Researcher: The target is a DUF86 domain-containing protein: MRRDIKLYVNDILDAILAIEKFVEGMNFEKFKRDDKTSSAVIRKFEIIGEATKHIPDEIRQKYPNIPWKEMAGFRDKLIHFYFGIKYELVWNTIKIELPELKNKIEKVLKELGGE

The starting binder is a nanobody: QVQLQESGGGLVQPGSSLRLSCAASGFTFSSYQMHWVRQAPGKGPEWVSIINGKGSFTNYATSVKGRFSISRDNPSKTLYLQMNSLRPEDSAVYYCARPRRRLQLTIDVLGDSLYRGQGTQVTVSS

Computed backbone of the complex, before any changes:
């Protein structure tokens, strides 16, 4: 029915998994100083935002505990850190929210696939 | 109804310590990350510290790291901020804050996405 929706949800999941791999074994001080890694992480958050914009309201309403609006705004938020990225806030998102978001996105993907 | 009530502020001298408390009610406290935010007169709000629901992850603004310690007691639904080596620039109203949703992206915490209490005043002066 909605094969492209599954592809966008999978893009979100793949980006989350990439972020986790990129920061594996790092602490915050190392993340903040590693421009290659932090730039790659920021790019993956932008990809999450772009993919989320393609998720229809019908799906978003079925999963109201996923912050779809905030995810879709990632690119705009990251661009507006013009005197420097607030790396504490990016790091907090990775360490606190991303594991739970991953689990919720995995559930969405399963339910789209197993119907 | 989400309710947050901060206490423990006061007037102190530089180098002093204070411990702020925040009594929470109206929600499952252990399910939410919690924040401290402060606001000095004539300035915008400043994020200070975060703790996750379990208390296993904390982080701090660079300006307070090493001096402030956030903690929580989930059975008593209480959030704490231990503030050591206080400086005049720490003077502000301190707010205990909860995200509007359980899964809140921290990138957005500087906007309208937090419930806050009435705040408690901390004044550090000679």
């Amino acid at each position: 029915m909605r094969r492209d929706i599954k592809l966008y949800v999978n893009d979100i999941l793949d980006a989350i998994l990439a972020i986790e791999k990129f920061v594996e074994g790092m602490n915050f001080e190392k993340f903040k100083r590693d421009d290659k890694t932090s730039s790659a992480v920021i790019r993956k958050f932008e990809i999450i935002g772009e993919a989320t914009k393609h998720i229809p309201d019908e799906i978003r309403q079925k999963y109201p505990n996923i912050p779809w609006k905030e995810m879709a705004g990632f690119r705009d938020k990251l661009i507006h850190f013009y005197f420097g990225i607030k790396y504490e806030l990016v790091w907090n998102t990775i360490k606190i929210e991303l594991p739970e978001l991953k689990n919720k996105i995995e559930k969405v993907l399963k339910e789209l696939g197993g119907e | 109804q989400v309710q947050l009530q901060e206490s423990g502020g006061g007037l102190v001298q530089p180098g002093s310590s204070l411990r702020l408390s925040c009594a929470a009610s109206g929600f499952t406290f252990s399910s939410y990350q919690m924040h401290w935010v402060r606001q000095a007169p004539g300035k915008g709000p400043e994020w200070v510290s975060i703790i996750n629901g379990k208390g296993s992850f904390t982080n701090y603004a660079t300006s307070v790291k090493g001096r402030f310690s956030i903690s929580r007691d989930n059975p008593s639904k209480t959030l704490y901020l231990q503030m050591n080596s206080l400086r005049p620039e720490d003077s502000a109203v301190y707010y205990c804050a909860r995200p509007r949703r359980r899964l809140q992206l921290t990138i957005d915490v500087l906007g309208d996405s937090l419930y806050r209490g009435q705040g408690t005043q901390v004044t550090v002066s000679s």

How does it sit?

Modeller: The structures and the effects on binding discussed here are all computed, not measured. Numbering runs sequentially along each chain, without an antibody scheme.

The binder's CDR3 lies across a mostly helical surface, where its Leu103, Leu105 and Ile107 cover hydrophobic target residues including Pro67, Met71, Phe74 and Leu101. Binder Gln33 and Thr106 hydrogen-bond to target Glu97. In CDR2, Ile50 and Phe57 rest against target Asn92 and Ile96, while the framework reaches target Glu29, Glu88 and Leu89.

Researcher: Binder Arg102 in CDR3 only grazes target Glu100. Before I put p.Arg102Phe on the order sheet, does it hurt binding?

Modeller: Yes, predicted binding suffers. The variant has no reliable placement on the target, and losing so faint a contact doesn't explain why.

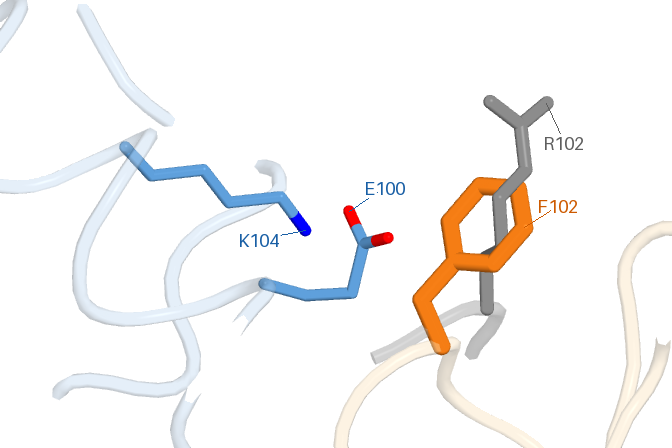
The p.Arg102Phe substitution, with the old side chain in gray, the new one in orange, and target Glu100 and Lys104 in blue. Throughout, dashed lines are the polar contacts of just the one model drawn; only those that persist from model to model count as bonds in the text.

Researcher: In CDR2, Asn52 brushes target Ile96, and Asn59 hydrogen-bonds to target Asn92. Is p.Asn52Trp + p.Asn59Phe a poorer binder than the starting design?

Modeller: Yes, it is predicted to be poorer, with no dependable pose. Phenylalanine's side chain cannot make that hydrogen bond, and two rings may crowd CDR2, but either substitution could be responsible.

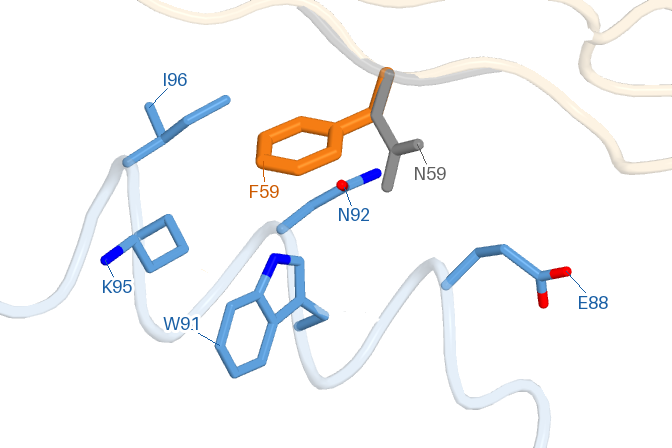
The p.Asn59Phe substitution, overlaid on the earlier pose, near target Glu88, Trp91 and Asn92.

Researcher: Binder Ile50 rests on target Asn92 and Ile96. Does p.Ile50Asn strengthen the hold?

Modeller: No, modelled binding gets weaker, and the pose becomes uncertain. A polar amide probably makes a poor substitute for hydrocarbon against target Ile96.

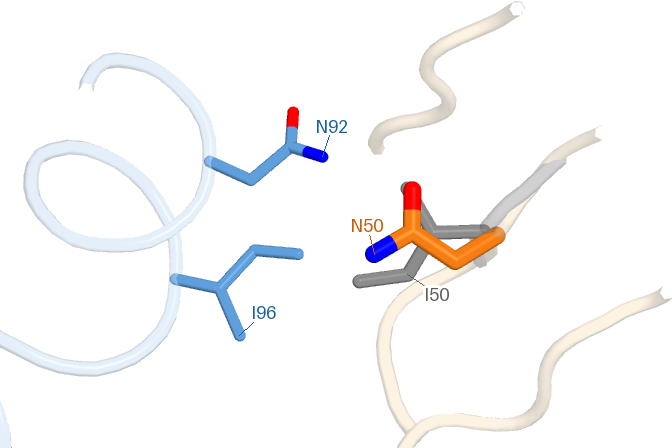
The p.Ile50Asn substitution, overlaid on the earlier pose, with target Asn92 and Ile96.

Researcher: Arg101 in CDR3 forms a salt bridge with target Glu70, touches Pro67 and hydrogen-bonds to the Pro64 backbone. Would dropping p.Arg101Gln from the panel mean missing a better binder?

Modeller: No, it is expected to bind about the same, so the starting design remains the incumbent. Glutamine still lies against target Glu70, though binder Thr106 loses its contacts with target Asn92 and Glu97. A long, neutral polar side chain apparently suffices here.

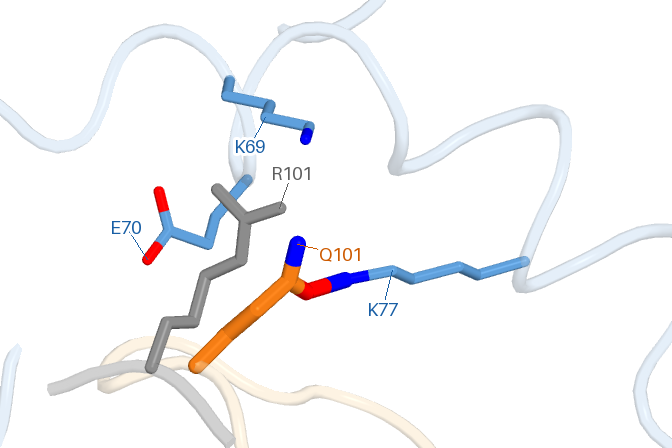
The p.Arg101Gln substitution, with the old binder overlaid on the new pose, near target Lys69, Glu70 and Lys77.

Researcher: Binder Asp108, also in CDR3, pairs with target Lys77 and, like binder Arg101, contacts target Glu70. Before I order p.Arg101Leu + p.Asp108Arg, does it hurt binding?

Modeller: Yes, computed binding suffers, and no convincing pose emerges. Neither original salt bridge can form, and target Lys77 may repel the new arginine, though the two substitutions' effects can't be separated.

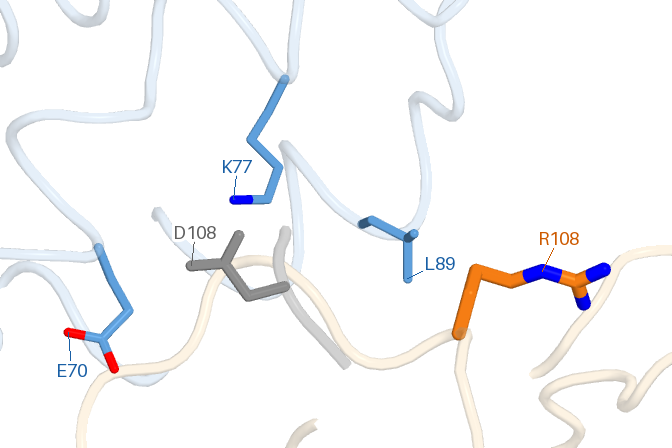
The p.Asp108Arg substitution, overlaid on the earlier pose, with target Glu70, Lys77 and Leu89.

Researcher: Back to binder Arg102 and its faint contact with target Glu100. Is p.Arg102Glu a poorer binder than the incumbent?

Modeller: No, it is predicted to be better and becomes the incumbent. The glutamate has no stable target contact. Elsewhere, binder Thr62 gains a hydrogen bond to target Lys32, and binder Arg101 loses its bond to target Pro64. These contacts don't clearly explain the gain, which may be an indirect effect on the loop.

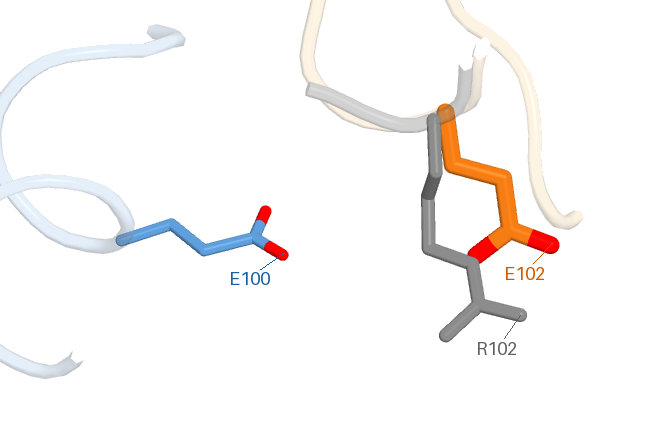
The p.Arg102Glu substitution beside target Glu100.

Researcher: Binder Arg101 still touches target Pro67 and pairs with Glu70. Does p.Arg101Ser strengthen binding?

Modeller: No, predicted binding weakens. Serine makes no lasting contact, and binder Thr106 loses contacts with target Leu89 and Thr93, while binder Ile107 trades target Lys77 for Leu78. Since glutamine is tolerated, the likelier problem is lost reach rather than lost charge.

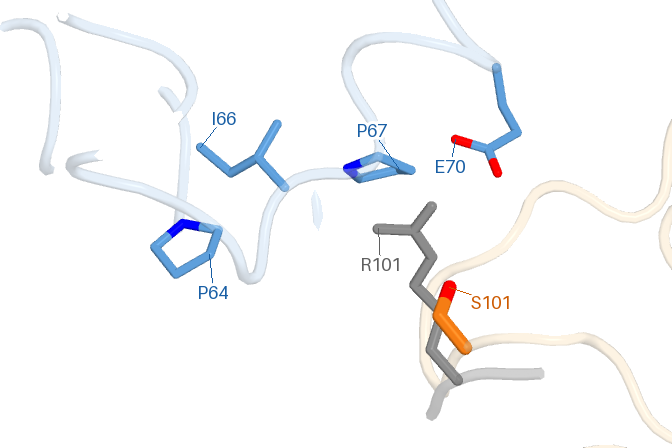
The p.Arg101Ser substitution with target Pro64, Pro67 and Glu70.

Researcher: Binder Leu105 sits among target Pro67, Glu70, Met71, Phe74 and Glu97, and binder Ile50 meets target Asn92 and Ile96. If I drop p.Ile50Tyr + p.Leu105Lys, do I miss a better binder?

Modeller: No, drop it; modelled binding declines sharply, leaving no trustworthy pose. Burying lysine's charge in a largely hydrophobic patch could be costly, and tyrosine may crowd CDR2, but neither is tested alone.

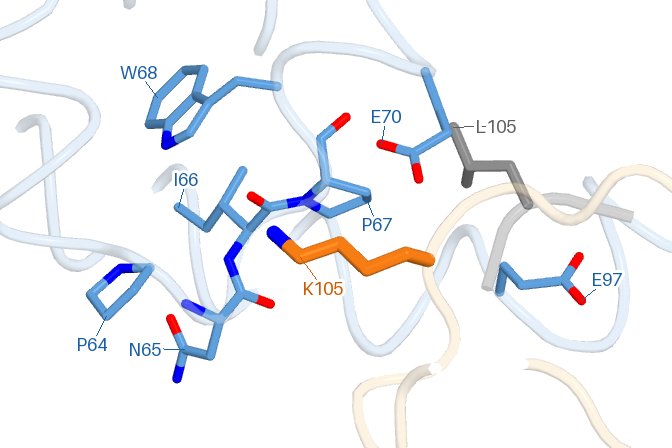
The p.Leu105Lys substitution, overlaid on the earlier pose, near target Pro67, Glu70 and Glu97.

Researcher: Binder Ile107 contacts target Phe74, Lys77, Phe81 and Thr93, and its backbone bonds to that threonine. Before I order p.Ile107Val, does it hurt?

Modeller: Yes, binding is expected to suffer. Valine only skims target Leu89, and hydrogen bonds from binder Thr62 to target Lys32 and from the binder's Thr106 backbone to target Glu97 disappear. Isoleucine's extra carbon may help seat this loop.

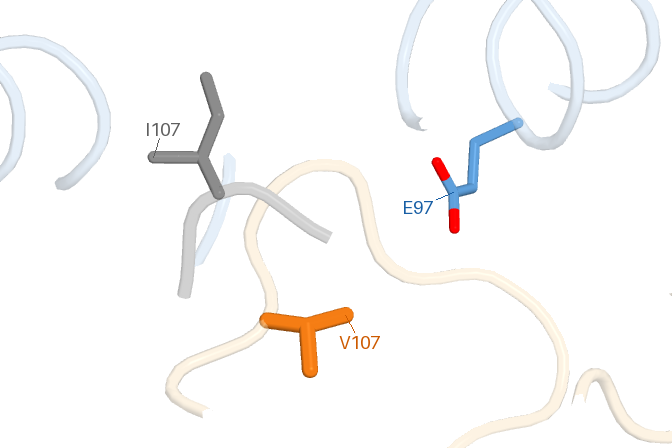
The p.Ile107Val substitution, with the old binder overlaid on the new pose, near target Glu97.

Researcher: Binder Thr106 touches target Leu89 and Asn92 and hydrogen-bonds to Thr93 and Glu97. Is p.Thr106His a poorer binder?

Modeller: Yes, poorer by prediction. Histidine lies against target Leu89, Asn92 and Thr93 and keeps the backbone bond to Glu97. The position's other hydrogen bonds go, as does the one from binder Thr62 to target Lys32. The polar ring probably packs too poorly to repay those losses.

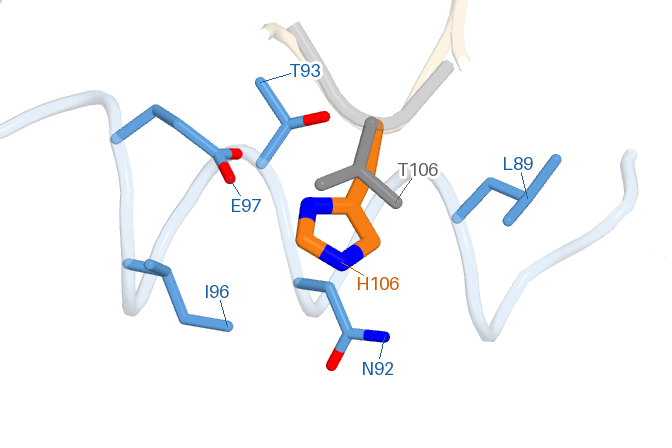
The p.Thr106His substitution with target Leu89, Asn92, Thr93 and Glu97.

Researcher: Take that same threonine together with binder Leu105, on the patch around target Met71. Does p.Leu105Tyr + p.Thr106Leu strengthen the hold?

Modeller: Yes, it strengthens computed binding, and both join Glu102 in the incumbent. Tyr105 keeps target Pro67, Glu70 and Met71, reaches Phe45 and Leu101, and makes a backbone bond to Lys77. Binder Leu106 nestles against target Phe74, Lys77, Leu89, Val90 and Thr93, keeping the backbone bond to Thr93. Fuller hydrophobic packing seems to outweigh the lost hydrogen bonds to target Glu97 and Glu88, although the credit belongs to the pair.

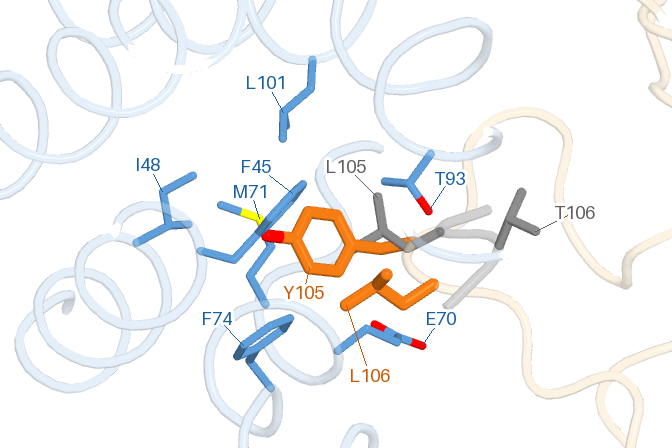
The p.Leu105Tyr + p.Thr106Leu substitutions among target Phe45, Met71, Phe74, Thr93 and Leu101.

Researcher: Binder Asn59 still hydrogen-bonds to target Asn92. Would leaving out p.Asn59Gly cost me a better binder?

Modeller: No, predicted binding declines. Glycine makes no persistent contact. The missing hydrogen bond is a plausible cause, consistent with the earlier variant carrying phenylalanine here.

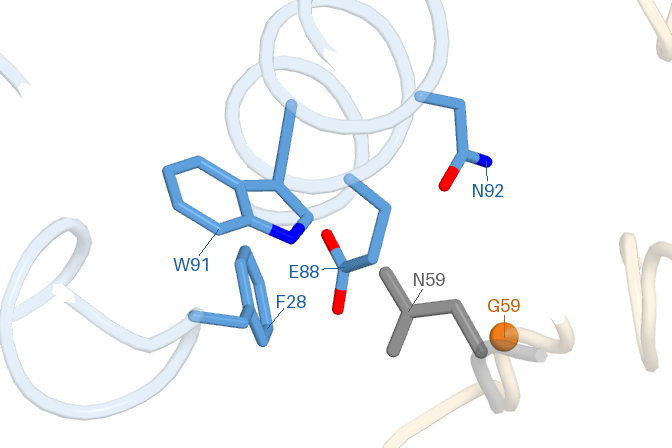
The p.Asn59Gly substitution near target Glu88, Trp91 and Asn92.

Researcher: Binder Tyr105 now lies among target Phe45, Pro67, Glu70, Met71 and Leu101. Before p.Tyr105Arg goes on the order sheet, does it hurt binding?

Modeller: Yes, modelled binding suffers badly, and the binder can't be placed with confidence. Despite the nearby glutamates, this site appears to want a hydrophobic side chain rather than a positive charge, which also fits the lysine variant.

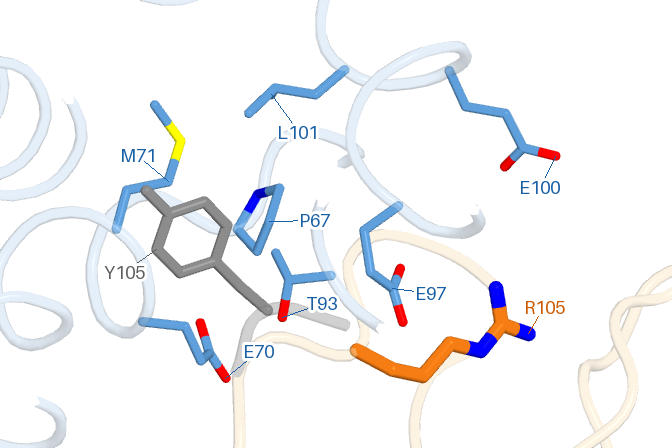
The p.Tyr105Arg substitution with target Pro67, Glu70, Met71 and Leu101.

Researcher: Beside that tyrosine's site, binder Leu103 covers target Pro67, Glu97, Glu100, Leu101 and Lys104. Is p.Leu103Asp + p.Tyr105Thr poorer than the incumbent?

Modeller: Yes, it is predicted to be far poorer, with no reliable pose. Aspartate would bring negative charge near two target glutamates, and threonine would fill much less space than tyrosine. Either or both could account for it.

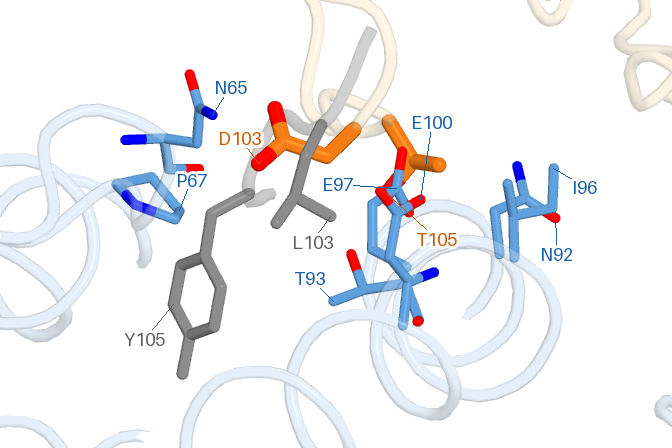
The p.Leu103Asp + p.Tyr105Thr substitutions, overlaid on the earlier pose, near target Pro67, Glu97 and Glu100.

Researcher: Binder Asn52 now rests against target Ile96. Does p.Asn52Asp strengthen binding?

Modeller: Yes, predicted binding strengthens, and this becomes the incumbent. Aspartate keeps the same contact, while the backbones of binder Gln104 and Tyr105 gain hydrogen bonds to target Glu97. The benefit may come indirectly through how CDR3 sits, since the new charge has no evident partner on the target.

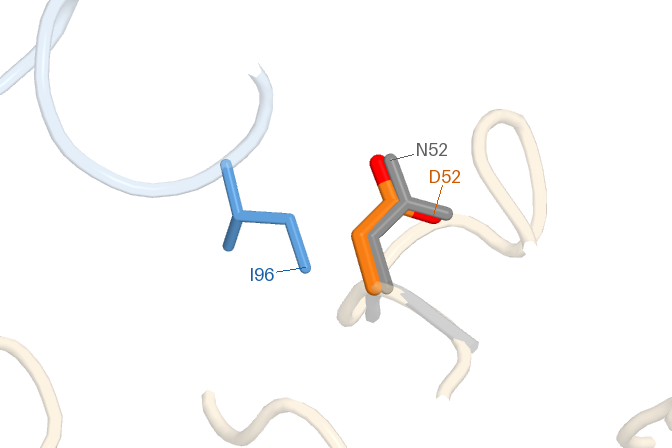
The p.Asn52Asp substitution beside target Ile96.

Researcher: Binder Arg101 retains its contact with target Pro67 and its salt bridge to Glu70. Would dropping p.Arg101Trp mean missing a better binder?

Modeller: No, computed binding falls steeply, and the pose is unresolved. A bulky, rigid ring probably fits badly where flexible, polar arginine or glutamine can reach target Glu70.

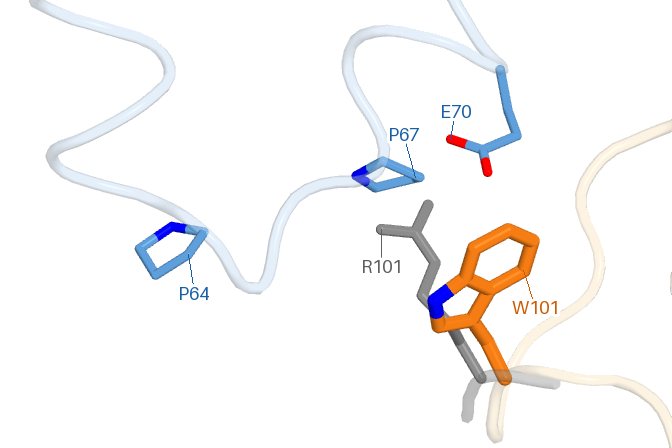
The p.Arg101Trp substitution with target Pro64, Pro67 and Glu70.

Researcher: Which design comes out best overall?

Modeller: The one carrying p.Asn52Asp + p.Arg102Glu + p.Leu105Tyr + p.Thr106Leu. It is predicted to bind far better than the start, with a confidently modelled interface.

Its sequence is: QVQLQESGGGLVQPGSSLRLSCAASGFTFSSYQMHWVRQAPGKGPEWVSIIDGKGSFTNYATSVKGRFSISRDNPSKTLYLQMNSLRPEDSAVYYCARPRRELQYLIDVLGDSLYRGQGTQVTVSS

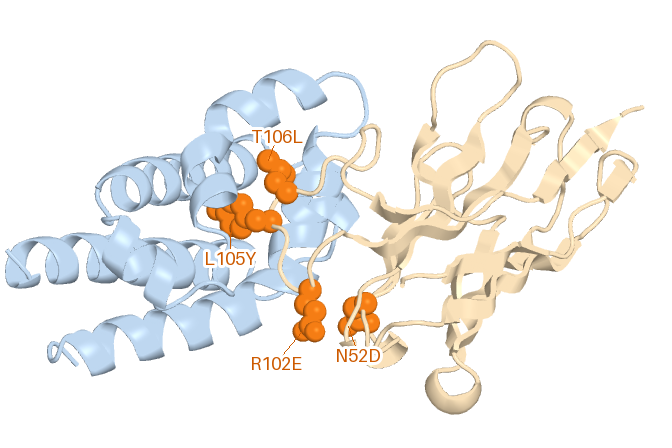
The whole final complex, with the target in pale blue, the binder in pale orange, and side chains that differ from the start as orange spheres.

Researcher: So what does this target want from a binder?

Modeller: The predictions favor a hydrophobic CDR3 core, with Leu103, Tyr105 and Leu106 covering the target surface around Phe45, Pro67, Met71, Phe74, Leu89 and Leu101, secured by backbone hydrogen bonds to target Thr93 and Glu97. Binder position 101 suits a long polar side chain that reaches target Glu70. Isoleucine is preferred to valine at 107 in the earlier loop, though it has no steady target contact in the final complex.

In CDR2, they favor hydrophobic Ile50 against target Ile96, alongside the unvaried binder Phe57, and Asn59 bonding to target Asn92. Acidic residues are favored at binder positions 52 and 102, probably for indirect reasons.

They argue against positive charge at binder position 105, a tiny or bulky aromatic residue at 101, phenylalanine at 102, histidine at 106, asparagine at 50 and removing the amide at 59. Aspartate at 103 and arginine at 108 also look risky, though that evidence comes only from paired substitutions.